# Side-chain replacements in a nanobody against a bacterial thiamine-binding domain protein

The target is a bacterial thiamine-binding protein domain-containing protein.

Target sequence: MLVLFSTFPVDKGESLSSEVARVIQLIDDSGLNYQTTAMGTLIEGEWDQVMALVKQCHMALRQSSRRVYTRLTIDDREGAKDQLTGKVASIETRLGKGIRK

Starting nanobody, numbered sequentially like the target: EVQLVESGGGLVQPGGSLRLSCAASDYISSFDMIGWYRQAPGKGREFVAAIIDGVITEYADSVKGRFTISRDNSKNTVYLQMNSLRAEDTAVYYCAAFSTGGGGSEYWGQGTQVTVSS

Folding the sequences together gives this model.
Amino acid sequence: MLVLFSTFPVDKGESLSSEVARVIQLIDDSGLNYQTTAMGTLIEGEWDQVMALVKQCHMALRQSSRRVYTRLTIDDREGAKDQLTGKVASIETRLGKGIRK
Amino acid sequence: EVQLVESGGGLVQPGGSLRLSCAASDYISSFDMIGWYRQAPGKGREFVAAIIDGVITEYADSVKGRFTISRDNSKNTVYLQMNSLRAEDTAVYYCAAFSTGGGGSEYWGQGTQVTVSS
């Protein structure tokens, strides 16, 4: 299953980009294959794994914000695997040095 | 670099109206959220209104029913129509835009002063 995911707090002033960075760290810590894009983060995984991660990210923001906006687009195709070009080990190495592209 | 330029601030009497404009150097449809924040003297910056995904409008409770956010894509501009202005609306108003892509980006204008006094 491949999902395009974004979440951000609506009522924050100066910390929106730091909150997004915190969300990216949670995604990286999950061990799921992911790739950041200009439109959000692509995540590959099983239904329950991805949805648990999505809930974790949304609720982490809700702890410090009264309003959180979350988008999720799901492409669930029977038999589809390895739809991301990134490698898990390569992504983990780059995140150890920062999430920069 | 994205640039946001506010205009339309000024001095107005209580009960009056102002229309703020925010001109963007990039297409406003490319942002996940674009809108208005304000900062009164001695206070933190607070959310006022935003357009999310180009179509969803959100307002702070303190301005709901008095302020209206809108956009004009042909002028690449976002507006804040402020009606029934009160002394507590006095602040510097900032245009801000946000994208979640690339690990998150936020852009801020320089601000425009709105003063509500008799």
């Amino acid at each position: 299953m491949l999902v395009l995911f974004s979440t951000f707090p609506v009522d924050k002033g100066e910390s929106l980009s730091s909150e997004v960075a915190r969300v990216i760290q949670l995604i990286d810590d999950s061990g799921l294959n992911y790739q950041t894009t200009a439109m959000g983060t692509l995540i590959e995984g099983e239904w329950d794994q991805v949805m648990a991660l999505v809930k974790q990210c949304h609720m982490a923001l809700r702890q410090s914000s009264r309003r959180v906006y979350t988008r999720l687009t799901i492409d669930d195709r029977e038999g589809a695997k390895d739809q991301l070009t990134g490698k898990v080990a390569s992504i983990e190495t780059r995140l150890g040095k920062g999430i920069r592209k | 670099e994205v640039q946001l330029v506010e205009s339309g601030g000024g001095l107005v009497q209580p009960g009056g109206s102002l229309r703020l404009s925010c001109a963007a150097s990039d297409y406003i449809s490319s942002f996940d959220m674009i809108g208005w924040y304000r900062q009164a003297p001695g206070k933190g910056r607070e959310f006022v209104a935003a357009i999310i995904d180009g179509v969803i409008t959100e307002y702070a409770d303190s301005v709901k029913g008095r302020f209206t956010i809108s956009r004009d894509n042909s002028k690449n501009t976002v507006y804040l129509q402020m009606n029934s202005l009160r002394a507590e609306d006095t602040a510097v108003y900032y245009c801000a835009a946000f994208s979640t892509g690339g690990g998150g980006s936020e852009y801020w204008g320089q601000g425009t002063q709105v003063t509500v006094s008799s």

All structures and binding outcomes here are computed predictions, not measurements.

Mutant 1. The starting nanobody received E to D at position 58 (CDR2), G to L at 103 and G to Y at 104 (both CDR3). E58 had formed a salt bridge with target R67, while both glycines grazed the helix around target V20. In silico, affinity improved, and this mutant became the baseline. D58 paired with target R66 and R67, L103 packed on target A38, and Y104 covered target L16, S17 and V20. Added charge pairing and burial probably helped, though no replacement could be credited alone.

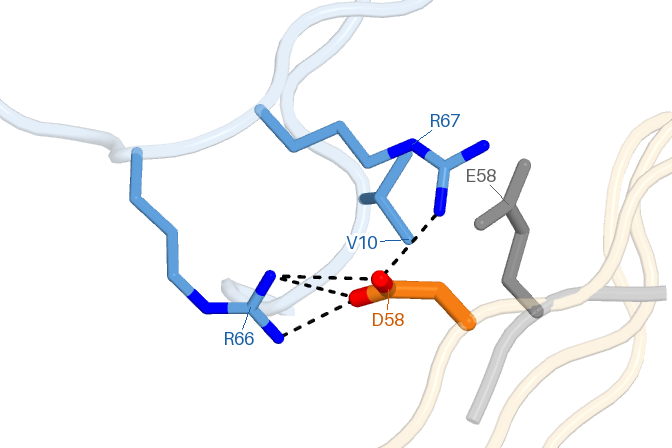
E to D at 58 beside target V10, R66 and R67, with the old side chain gray, the new orange and target residues blue. Only one of the repeated predictions is pictured each time, with dashes for its possible hydrogen bonds; a bond that most other predictions lack is treated as absent in the text.

Mutant 2. The replacement was E to D at position 106 in CDR3, where the baseline's glutamate only brushed target G13 and S17. The mutant was predicted to bind better and became the baseline. D106 made no lasting contact, and Y104 lost a hydrogen bond to the target S17 backbone, so the contacts did not explain the gain.

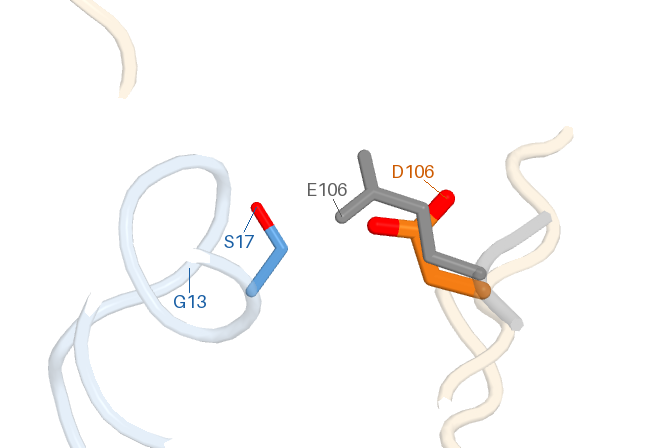
E to D at 106, with target G13 and S17.

Mutant 3. T to A at position 100 altered a CDR3 residue resting on target F8. This replacement improved predicted binding and was carried into the baseline. A100 touched target F8 and L16, G101 gained a backbone hydrogen bond to target S6, and L103 reached target T36, although G102 lost its backbone bond to target T37. The small, nonpolar alanine may have let the loop settle against this hydrophobic patch.

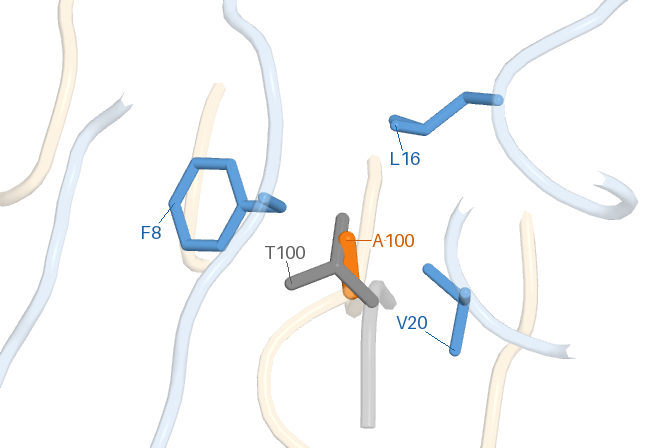
T to A at 100, with target F8, L16 and V20.

Mutant 4. L to G at position 103 removed a leucine that lay against target T36, T37 and A38 and shared a backbone hydrogen bond with T37. Computed affinity fell far below the baseline. G103 merely skimmed target I24, and the nanobody shifted. Leucine probably anchored the loop, whereas glycine offered flexibility and no side chain to bury.

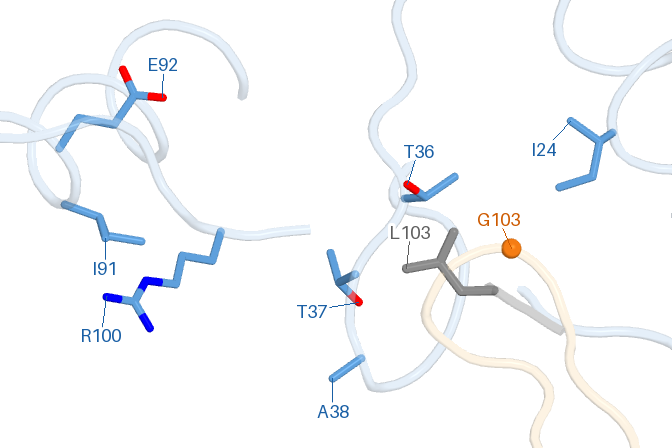
L to G at 103, with target I24, T36, T37 and A38.

Mutant 5. This combined I to A at position 52 (CDR2), G to S at 101 and Y to Q at 104. I52 had contacted target F8, V10 and Y69, G101 had bonded to target S6, and Y104 had covered the target helix. Modelled binding was much weaker than the baseline's. In a shifted pose, A52 kept only target F8, S101 met target A38, and Q104 found no stable partner. Reduced hydrophobic packing was a plausible cause.

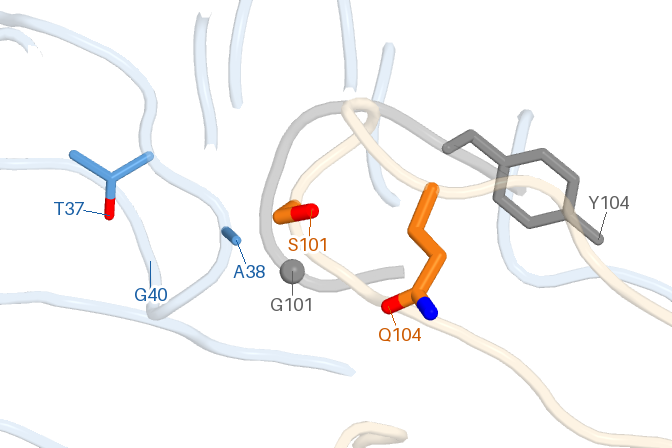
G to S at 101 and Y to Q at 104 near target T37, A38 and G40, with the old binder overlaid on the new pose.

Mutant 6. The replacements were D to Y at position 53 (CDR2), D to Y at 58 and G to N at 102. D53 had bonded to target Y69 and R71, D58 had paired with target R66 and R67, and G102 had lightly touched the region around target T37. Together they severely impaired predicted binding. No reliable pose emerged, perhaps because neutral tyrosines could not balance the target's arginines.

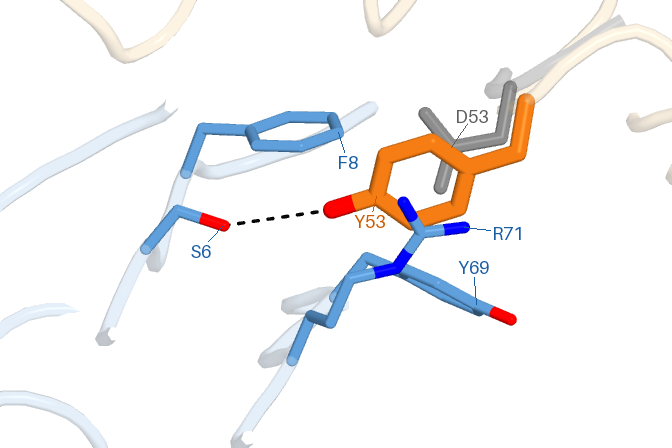
D to Y at 53, with target F8, Y69 and R71.

Mutant 7. I to S at position 52 altered only the isoleucine nestled among target F8, V10 and Y69. In silico, affinity declined steeply from the baseline. The complex could not be modelled with confidence. A small polar serine would presumably leave this hydrophobic patch unfilled.

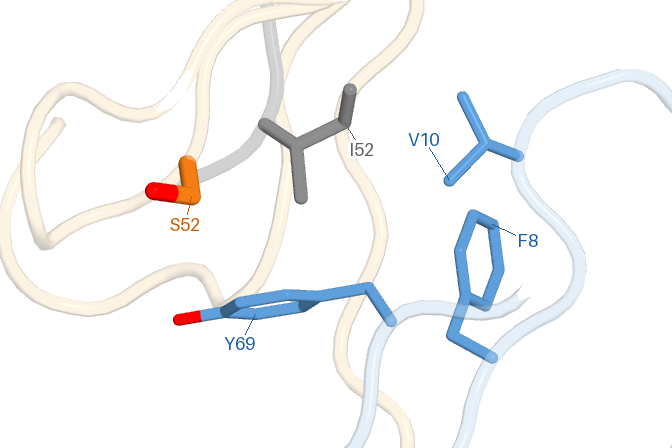
I to S at 52, with target F8, V10 and Y69.

Mutant 8. D to E at position 58, L to G at 103 and Y to F at 104 changed the residues facing target R66 and R67, target T36 to A38, and the target helix, respectively. Versus the baseline, the mutant was expected to bind far worse. E58 lost the salt bridge to target R66, G103 disengaged, and F104 retained only target V20. Losing leucine had been costly by itself, so the importance of the tyrosine hydroxyl remained unclear.

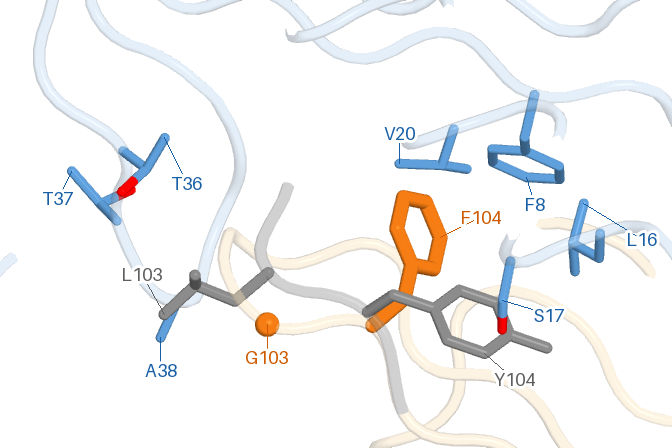
Y to F at 104 and L to G at 103, with target L16, S17, V20 and T36 to A38.

Mutant 9. G to L at position 102, L to G at 103 and Y to G at 104 moved the leucine into a loosely contacting position near target T37 and removed the ring from the target helix. This sharply reduced predicted binding. The pose changed, and L102 took over packing on target T37 and A38 and the backbone bond to T37. That apparently could not make up for the missing side chains at 103 and 104.

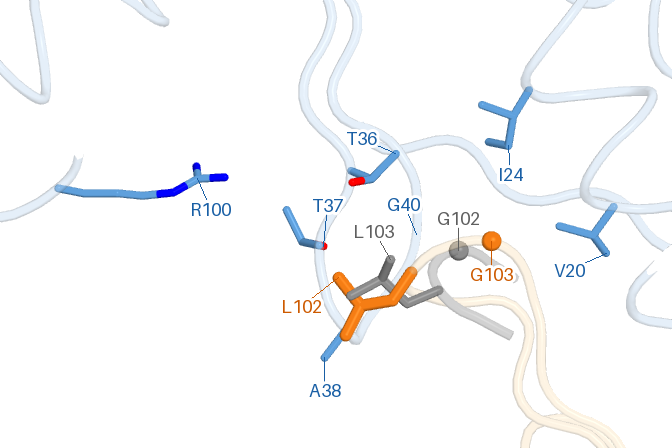
L to G at 103 and G to L at 102, with target V20, I24 and T36 to A38.

Mutant 10. This carried Y to S at position 59 (CDR2), F to Y at 98 (CDR3) and L to K at 103. Y59 had grazed target R66, F98 had rested on target G13 and L16, and L103 on target T36 to A38. Computed affinity dropped far below the baseline. S59 remained peripheral, Y98 touched target F8 and L16, and K103 held no contact. Lysine's charge may have suited the leucine's uncharged site poorly, though its effect was not isolated.

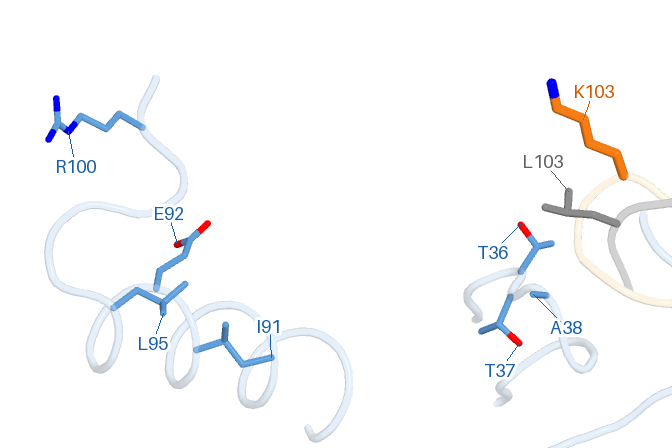
L to K at 103, with target T36, T37 and A38.

Mutant 11. Y to R at position 104 exchanged the ring lying across target L16, S17 and V20 for a flexible, charged chain. Predicted binding was much poorer than the baseline's. R104 made no persistent contact, and the nanobody's Y37, F98 and A100 lost contacts with target G13 or L16. The ring probably both covered the helix and steadied nearby residues.

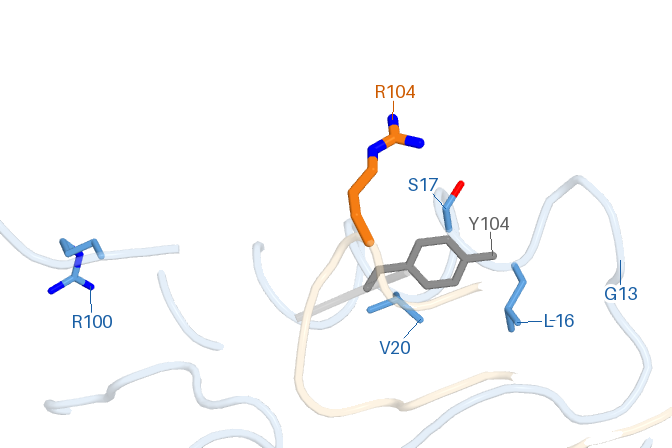
Y to R at 104, with target G13, L16, S17 and V20.

Mutant 12. D to E at position 58, L to G at 103 and Y to G at 104 restored the starting residues opposite the target's R66 and R67, T36 to A38, and helix. The combination greatly weakened modelled binding. The nanobody shifted, E58 kept its salt bridge to target R67 only, and A100 left target F8 and L16. Alanine's fit seemed to depend on its surroundings.

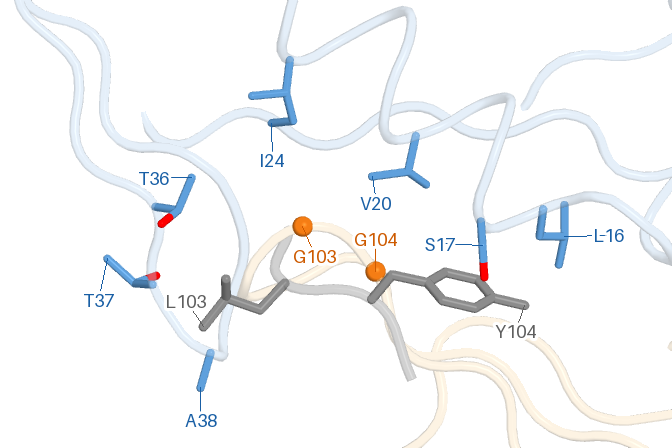
L to G at 103 and Y to G at 104, with target L16, S17, V20 and T36 to A38.

Mutant 13. The replacements were L to I at position 103, Y to P at 104 and S to I at 105. L103 had lain on target T36 to A38 and Y104 on the helix, while S105 had no regular partner. In silico, affinity declined greatly from the baseline. I103 lost contact, P104 met target S17, V20 and I24, and I105 skimmed S17. Hydrophobicity evidently was not enough, and proline or branching near the backbone may have distorted the loop.

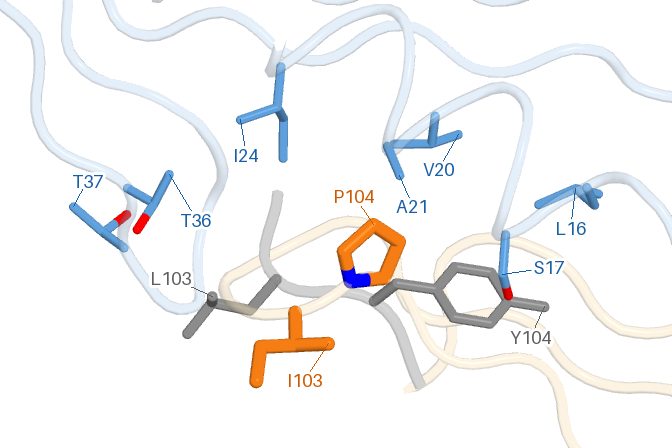
Y to P at 104 and L to I at 103, with target L16, S17, V20, I24 and T37.

Mutant 14. This combined F to Q at position 98, G to R at 102 and Y to K at 104. F98 had packed on target G13 and L16, G102 had brushed target T36 to A38, and Y104 had covered the helix. It was predicted to bind far worse than the baseline. Q98 stayed on target L16 and hydrogen-bonded to the G13 backbone, but R102 scarcely reached target A38 and K104 disengaged. As in mutant 11, a charged chain appeared a poor substitute for the ring.

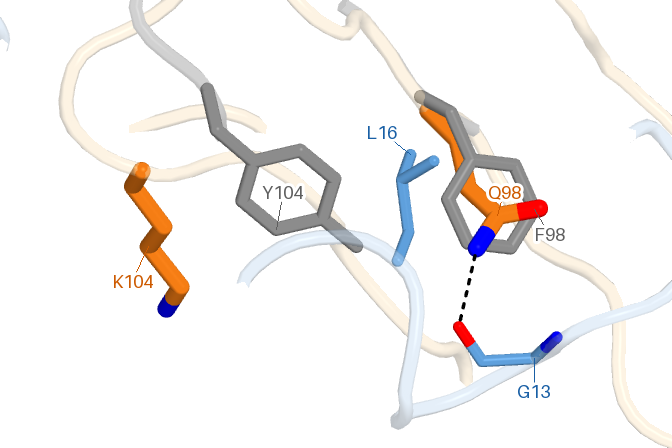
Y to K at 104 and F to Q at 98 near target G13 and L16, with the old binder overlaid on the new pose.

Mutant 15. D to Y at position 32 in CDR1 changed an aspartate that touched target F8 and formed a salt bridge with target R71. The replacement badly impaired predicted binding. No trustworthy pose was found; lost charge pairing, crowding by the ring, or both could have been responsible.

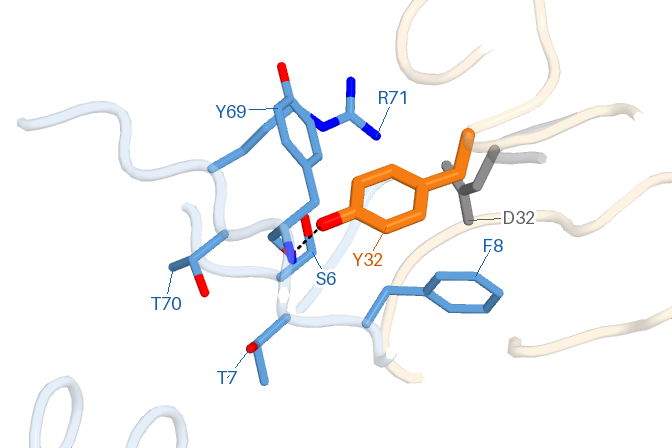
D to Y at 32, with target F8, Y69 and R71.

Mutant 16. A to E at position 100, L to G at 103 and Y to G at 104 altered the residues on target F8 and L16, target T36 to A38, and the helix. Computed affinity fell well below the baseline. E100 hydrogen-bonded to target S6 and packed on F8 and V20, but both glycines made only glancing contact. The missing large side chains could explain the decline, leaving glutamate's own effect unknown.

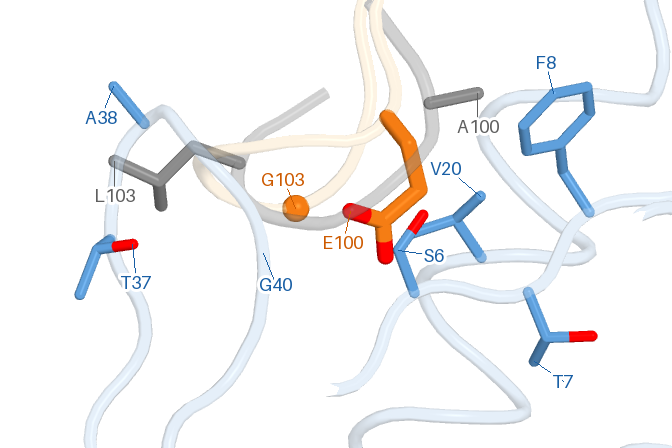
A to E at 100 and L to G at 103, with target S6, F8, V20, T37 and A38.

Mutant 3 was the best overall, carrying D58, A100, L103, Y104 and D106. It was predicted to bind far better than the starting nanobody, with moderate confidence in the modelled interface.

Final sequence: EVQLVESGGGLVQPGGSLRLSCAASDYISSFDMIGWYRQAPGKGREFVAAIIDGVITDYADSVKGRFTISRDNSKNTVYLQMNSLRAEDTAVYYCAAFSAGGLYSDYWGQGTQVTVSS

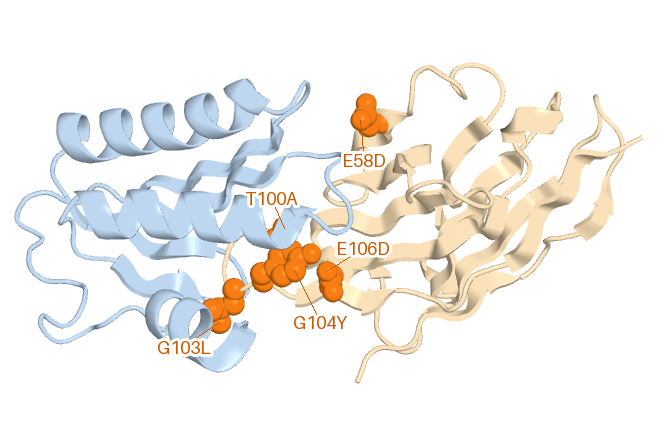
The final complex, with the target pale blue, the binder pale orange and side chains that differ from the start as orange spheres.

For this target, the predictions favored acidic binder residues opposite its arginines: D32 and D53 at R71, and D58 at R66 and R67. They also favored hydrophobic cover, with I52 on target F8, V10 and Y69, a small A100 on target F8 and L16, L103 along target T36 to A38, and Y104 across target L16, S17 and V20. Aspartate was preferred to glutamate at 106 without a clear structural reason. Single replacements argued against tyrosine at 32, serine at 52, glycine at 103 and arginine at 104. Combined replacements suggested, less firmly, keeping the aspartates at 53 and 58 and avoiding lysine or loop-restricting residues at 103 and 104.